User: A phenylalanine at the end of a helix stands out in the site on this bacterial monooxygenase. What does an antibody Fv need in order to bind there?

Target sequence: MTTVLLQIDFPSQGPWKEEMSQAYAGLARQIADEPGLLWKIWTEDEAQGIAGGVYLFTDRTHAQDYLTRHEARLAGFGVTDIRARILDVNFPLSAQTQAPVR

Starting Fv: VH: EVQLVQSGAEVKKPGESLKISCKGSGYIFSVYLIGWVRQMPGKGLEWMGIIILFNGDTRYSPSFQGQVTISADKSITTAYLQWSSLKASDTAMYYCARIAILDPEEFLHWGQGTLVTVSS VL: DIVMTQTPLSSPVTLGQPASISCRSSQSLDEKKLALLLYWLQQRPGQPPRLLIYEGSNRASGVPDRFSGSGAGTDFTLKISRVEAEDVGVYYCMQFFDLQLTFGGGTKVEIK

Modelled complex:
Amino acid sequence: MTTVLLQIDFPSQGPWKEEMSQAYAGLARQIADEPGLLWKIWTEDEAQGIAGGVYLFTDRTHAQDYLTRHEARLAGFGVTDIRARILDVNFPLSAQTQAPVR
Amino acid sequence: EVQLVQSGAEVKKPGESLKISCKGSGYIFSVYLIGWVRQMPGKGLEWMGIIILFNGDTRYSPSFQGQVTISADKSITTAYLQWSSLKASDTAMYYCARIAILDPEEFLHWGQGTLVTVSS
Amino acid sequence: DIVMTQTPLSSPVTLGQPASISCRSSQSLDEKKLALLLYWLQQRPGQPPRLLIYEGSNRASGVPDRFSGSGAGTDFTLKISRVEAEDVGVYYCMQFFDLQLTFGGGTKVEIK
């Protein structure tokens, strides 16, 4: 199994900052128990209207399974233009820059 | 602790206007969606539309577009459903429901309903 | 638009016996895992609806394990393994997609 990085972002009109934290607290608790997830960084850019996250998963299968489910949830709320990538991690280079890759 | 409290039952005549309310408490009102659902006597549930509270955008069911107005006042944590001219066929129970963004376990919480009776 | 058709309209059941409720969508929900946007609601007499099953098969908080949801494609099923008196009411399937809710017509469960 090879650790992978999942990047997701999508257009959003909010909520942002504290409101975002409160609106998604329940989702954050569920994601914390996601199979294969090591960590998630939640990302936002109110000025550009972009929300998303960067995730580290133990393997590509768990990352893909999560991505499929999360895209369905976003589609329920009418989100379009989801950008998503599952990427391998370059461990030697990431280690030199103190990345939390495990 | 999450509560949606709707305004009381209404008895109206055809042609009158009406605005009913749904007040949320026990959560951060502005970060959810509020939907409205009609249930005619002895009938099933019908979706009417929703309001996205943080930006005020509305989305109506095709069957209810132009028939009702959905709005909200975030300062008093209240959503509204409004008719400009009631018909006898508007006699029904009306529910509001809180819809949680991306939280499937807490996806729906319901108000107690508002009975609207329209008769001459 | 997706239409959800429920059968039967009424399901009288002997106390302690199983009940099975079908929901058929007018379009397949297999693509993009749209079946994850399928829900079941329970409405007891005189009460507002409540969420029973989310994402097709997961029980909401406080829902007994005698309730189970399953299905794929166009066909979805809610089962009650042993009906109790408190299970009397109307059950709805529902889909949430692109900010629109679609309800089935409802199935009344009652004790005979």

Reply: That residue is F77, and both antibody chains meet it. Every structure here is computed rather than measured, as is every verdict on whether a swap strengthens, weakens or maintains binding. Antibody residues carry HC or LC for heavy or light chain and are numbered sequentially along each; unprefixed residues are the target's. Each variant is compared with the template, the best design so far.

User: HC I101 touches Y24 and F77, LC F97 touches A75, and LC D98 forms backbone hydrogen bonds with A75 and G76. What comes of HC I101P with LC F97L and LC D98N?

Reply: Binding is expected to stay about the same, so the template stands. Both light-chain positions keep their contacts, plausibly because backbone bonds need no particular side chain. HC P101 retains F77 but loses Y24.

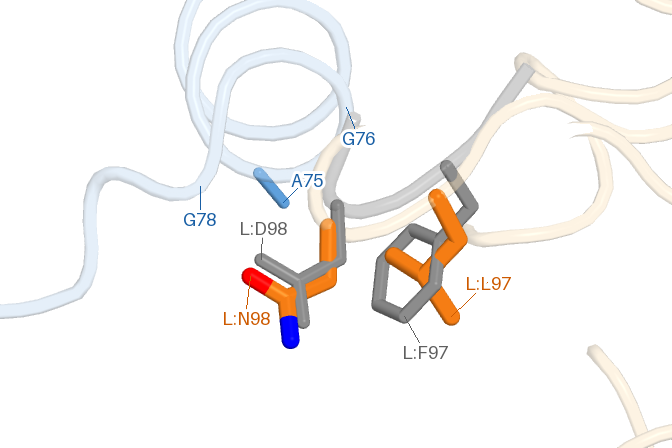
LC D98N and LC F97L beside A75, G76 and G78, with old side chains gray, new ones orange and target residues blue. Throughout, dashed lines are the polar contacts of just the one model drawn; the text counts only contacts that most of the models share.

User: Suppose LC F97L and LC D98N come with LC K33M instead, replacing a lysine that rests on T68.

Reply: That combination is expected to help, and it becomes the template. LC M33 lies against E71 and A72, LC N98 adds G78, and LC L36 picks up T68. Methionine's flexible, uncharged chain may suit this helix face, though no swap is tested alone.

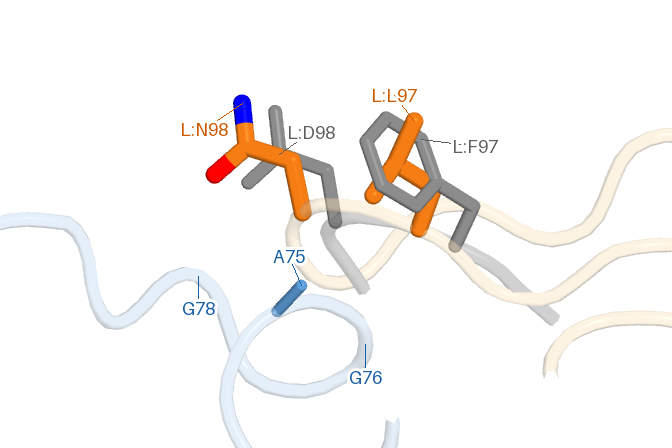
LC D98N and LC F97L near A75, G76 and G78.

User: HC F54 lies over the loop at G14 and P15. What does HC F54G do?

Reply: It is expected to hurt badly. Glycine makes no lasting contact, and HC L102 also loses F77. The target loop probably needs a side chain covering it, and glycine may loosen CDR-H2 as well.

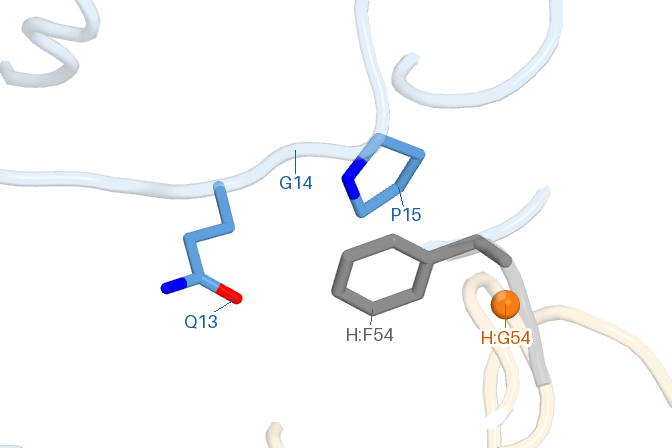
HC F54G beside Q13, G14 and P15.

User: LC M33 meets E71 and A72, LC E55 forms a salt bridge with R73, and LC L99 touches F77 while bonding to the G76 backbone. How about LC M33W, LC E55Y and LC L99F?

Reply: Together they are expected to hurt severely. The complex cannot be modelled with confidence, so there are no contacts to explain it. Crowding by the larger aromatic rings is only a guess.

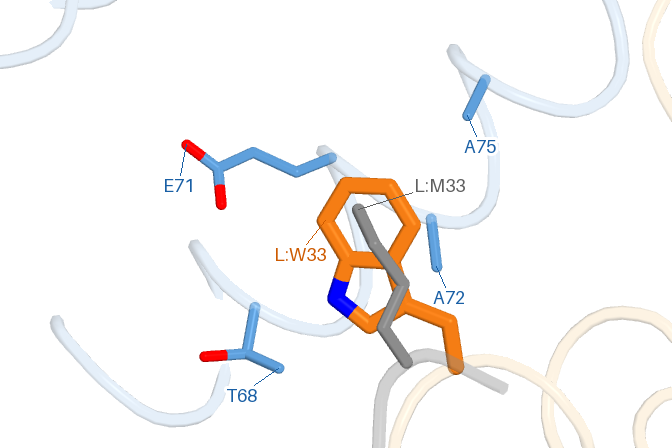
LC M33W with T68, E71, A72 and A75.

User: In CDR-H3, HC I101 contacts Y24 and F77, while HC L102 contacts those plus R73 and L74. What about HC I101P with HC L102G?

Reply: The pair is expected to help and enters the template. HC P101 keeps Y24 and F77 and gains a backbone hydrogen bond to R73. HC G102 bonds backbone to backbone with L27, and HC P104 settles against L27 and Q30, although HC D103 loses its Q30 bond. A rigid proline beside a flexible glycine may reshape the loop enough to repay the lost leucine. The proline brought no gain in its earlier combination, so context seems to matter.

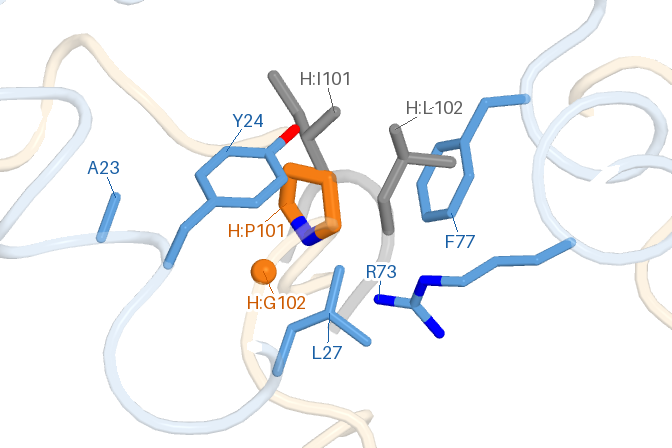
HC L102G and HC I101P near A23, Y24, L27, R73 and F77, with the old binder laid onto the new pose.

User: Now HC F54 touches Q13, HC D103 grazes A23, G26 and L27, and HC P104 sits on L27 and Q30. What follows from HC F54M, HC D103F and HC P104L?

Reply: This variant is expected to hurt greatly. HC M54 reaches P15 and HC F103 reaches G26, but HC L104 holds only Q30, and HC P101 loses Y24. Disturbing the CDR-H3 shape is a plausible cause, though the blame cannot be divided.

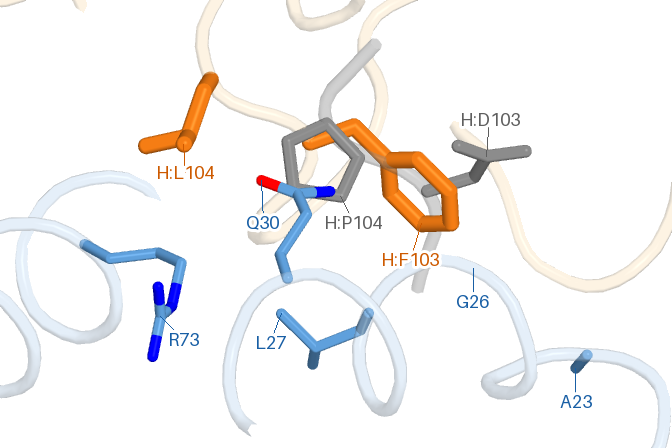
HC D103F and HC P104L beside A23, G26, L27, Q30 and R73.

User: And HC I99L, HC P104N and LC L99V? HC I99 and LC L99 both touch F77, and the proline covers L27 and Q30.

Reply: They are expected to hurt. HC L99 has no stable contact, HC N104 only skims the target, and HC P101 loses Y24, while LC V99 preserves the G76 bond and F77 contact. That points tentatively to looser heavy-chain packing.

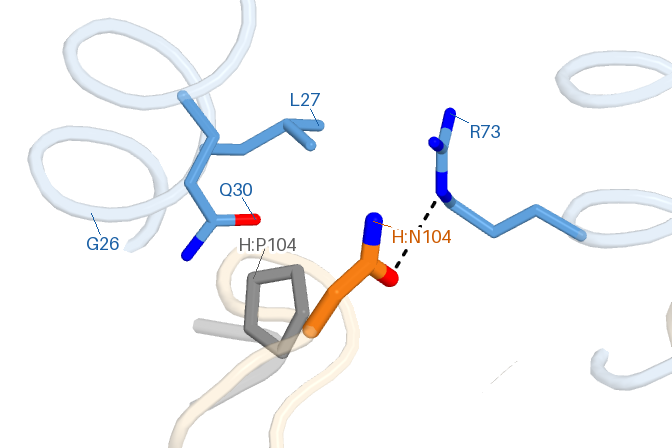
HC P104N near G26, L27, Q30 and R73.

User: HC Y32 only brushes A23. What happens with HC Y32A?

Reply: No real change is expected, and the template keeps tyrosine. Alanine makes no steady contact, while HC I28 gains A23 and HC S30 bonds to E19. The ring apparently contributes little in this template.

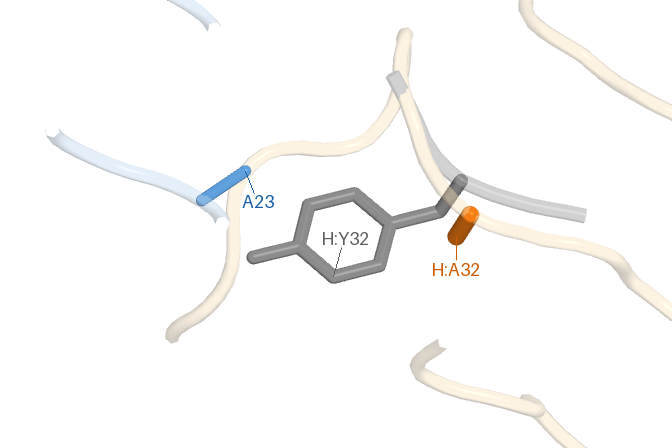
HC Y32A beside A23.

User: HC F107 leans on F77, and LC E55 pairs with R73. How do HC F107V and LC E55T fare?

Reply: Making both is expected to hurt. Valine scarcely reaches F77, HC L33 loses it too, and threonine gives up the salt bridge, though LC Y54 gains a bond to Q30. Thinner hydrophobic cover around F77 may be the cost, but neither swap is isolated.

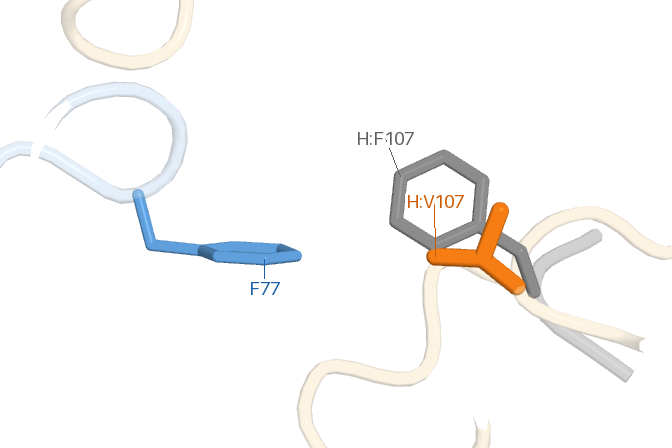
HC F107V beside F77.

User: What if LC E55A replaces that R73 partner, alongside HC S30R, where serine is just within reach of E19?

Reply: Predicted binding holds about level, and neither swap is kept. HC R30 forms a salt bridge with E19, LC A55 has no partner, and LC Y54 again bonds to Q30. Either the R73 bridge is dispensable or the new contacts offset its loss.

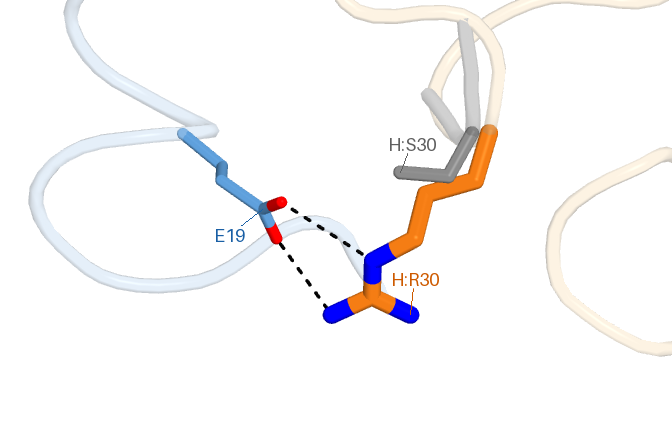
HC S30R beside E19.

User: What about HC P104A alone, at the proline against L27 and Q30?

Reply: It is expected to hurt. Alanine loses L27 and hardly meets Q30, and a restored bond from HC D103 to Q30 does not compensate. This isolates the proline, whose ring likely supplies both packing and backbone restraint.

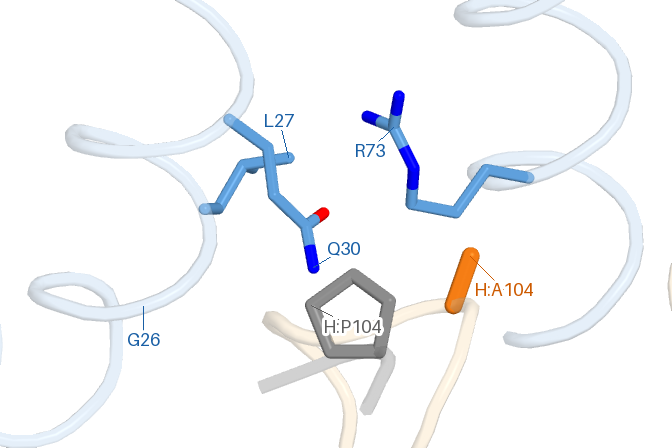
HC P104A with G26, L27, Q30 and R73.

User: LC M33 currently rests on A72. How does LC M33I compare?

Reply: Isoleucine is expected to hurt. It still touches A72, so the contacts do not explain the difference. Branching near the backbone may fit less comfortably than methionine's unbranched chain.

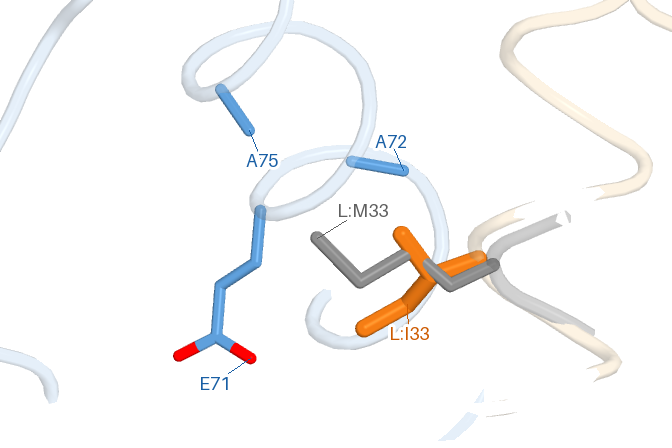
LC M33I near E71, A72 and A75.

User: HC V31 touches P15, E19 and A23, HC Y32 grazes A23, and LC E55 bridges to R73. What of HC V31Y, HC Y32N and LC E55R?

Reply: The set is expected to hurt. HC Y31 gains a hydrogen bond to E19 but loses A23, HC N32 makes no lasting contact, and LC R55 trades the salt bridge for a bond to Q30. HC P101 also loses Y24. The new polar bonds seemingly fail to repay those losses, and an arginine near R73 may add repulsion.

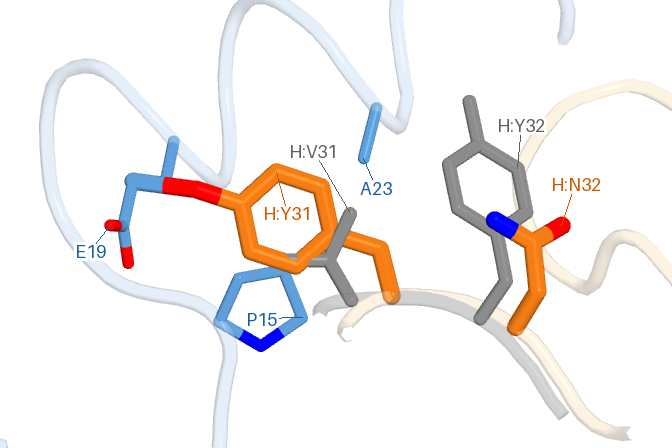
HC V31Y and HC Y32N beside P15, E19 and A23.

User: LC L36 lies against R69 and A72. What does LC L36Y do?

Reply: This swap is expected to help, and the template takes it. Tyrosine keeps both contacts and extends to T68. Its broad ring probably covers more of the helix, while its hydroxyl tolerates a polar edge.

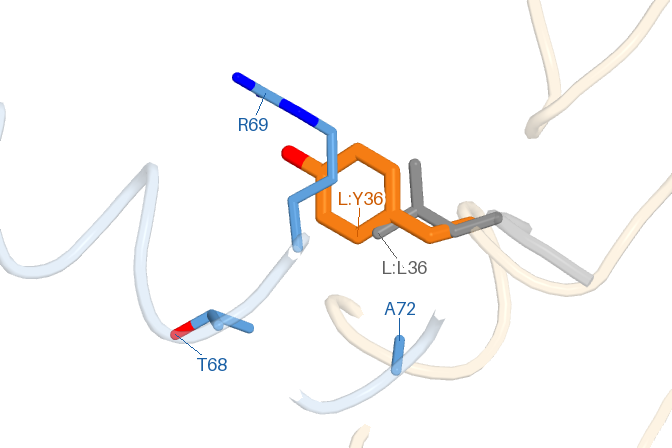
LC L36Y with T68, R69 and A72.

User: HC V31 still meets P15, E19 and A23, HC P104 meets L27 and Q30, and LC E55 now only skirts Q30, R69 and R73. How about HC V31P, HC P104G and LC E55R?

Reply: They are expected to hurt a great deal. HC P31 loses E19, and HC G104 and LC R55 make only glancing contact. The HC G102 bond to L27 and the HC F107 contact with F77 disappear, despite gains elsewhere such as a salt bridge from HC K74 to E19. A slackened CDR-H3 would fit the HC P104A result, though the other swaps may contribute.

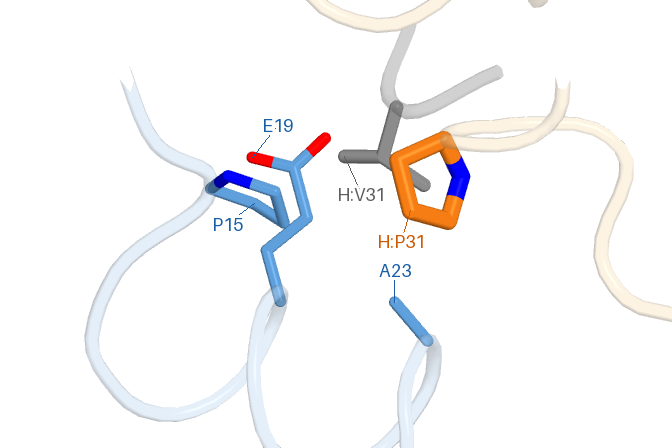
HC V31P near P15, E19 and A23.

User: HC F54 touches Q13, while HC T58 and LC L38 have no stable target contact. What comes of HC F54I, HC T58I and LC L38I?

Reply: The trio is expected to help and is carried into the template. HC I54 spans Q13, G14 and P15. Nearby, HC N55 nestles against Q13, HC I28 gains E19 and HC Y32 gains A23, which HC V31 loses. Isoleucine may fit the target loop more closely. The other new residues remain off the target but could act through loop shape, so the credit stays shared.

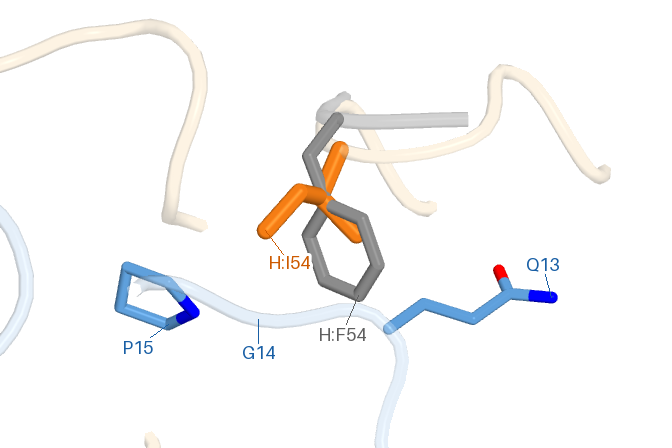
HC F54I beside Q13, G14 and P15.

User: HC P104 covers L27 and Q30, HC F107 touches F77, and LC L99 engages G76 and F77. What about HC P104R, HC F107Y and LC L99Y?

Reply: That variant is expected to hurt sharply. HC R104 trades its packing for a backbone bond to Q30, and HC Y107 loses F77. LC Y99 keeps its contacts and adds a bond to the F77 backbone. Lost nonpolar packing again appears to outweigh added hydrogen bonds.

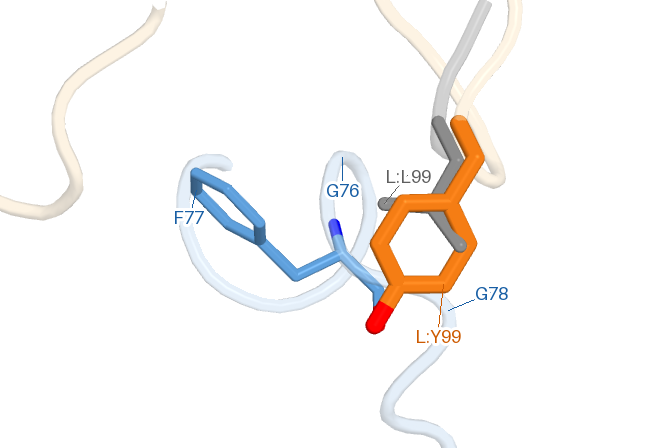
LC L99Y with G76, F77 and G78.

User: Which design is best overall?

Reply: The template carrying HC F54I, HC T58I, HC I101P and HC L102G, with LC K33M, LC L36Y, LC L38I, LC F97L and LC D98N. It is predicted to bind far better than the start, and its interface is modelled with confidence.

Final Fv: VH: EVQLVQSGAEVKKPGESLKISCKGSGYIFSVYLIGWVRQMPGKGLEWMGIIILINGDIRYSPSFQGQVTISADKSITTAYLQWSSLKASDTAMYYCARIAPGDPEEFLHWGQGTLVTVSS VL: DIVMTQTPLSSPVTLGQPASISCRSSQSLDEKMLAYLIYWLQQRPGQPPRLLIYEGSNRASGVPDRFSGSGAGTDFTLKISRVEAEDVGVYYCMQFLNLQLTFGGGTKVEIK

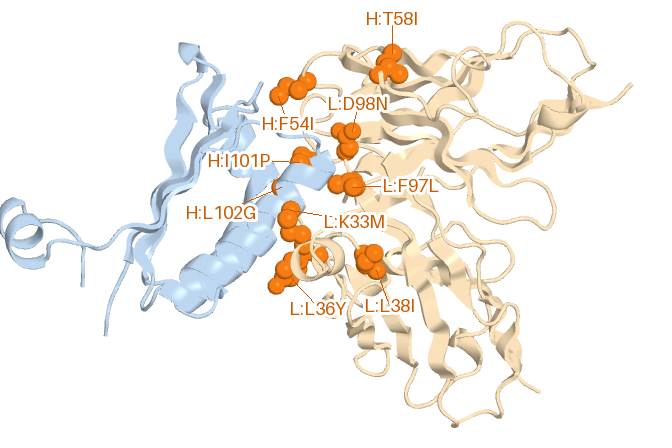
The whole final complex, with the target pale blue, the binder pale orange and side chains that differ from the start as orange spheres.

User: So what does this target want from a binder?

Reply: The predictions favor a hydrophobic pocket around F77, built from HC L33, HC I99, HC P101, HC F107, LC F96 and LC L99. Beside it, the backbone at LC 98 and LC 99 bonds to A75 and G76, and those bonds survive several side-chain changes.

Along Y24, L27 and Q30, they favor a CDR-H3 shaped by HC P101, HC G102 and HC P104. They also prefer a hydrophobic side chain such as isoleucine at HC 54 over Q13 to P15, and methionine at LC 33 with tyrosine at LC 36 around A72. HC 32 looks tolerant, and the LC E55 salt bridge may be replaceable.

They argue against replacing HC P104, stripping HC 54 to glycine or putting isoleucine at LC 33. Less certainly, because those swaps came in groups, they disfavor thinning the F77 pocket, adding several bulky aromatics to the light chain at once, and trading close packing for hydrogen bonds.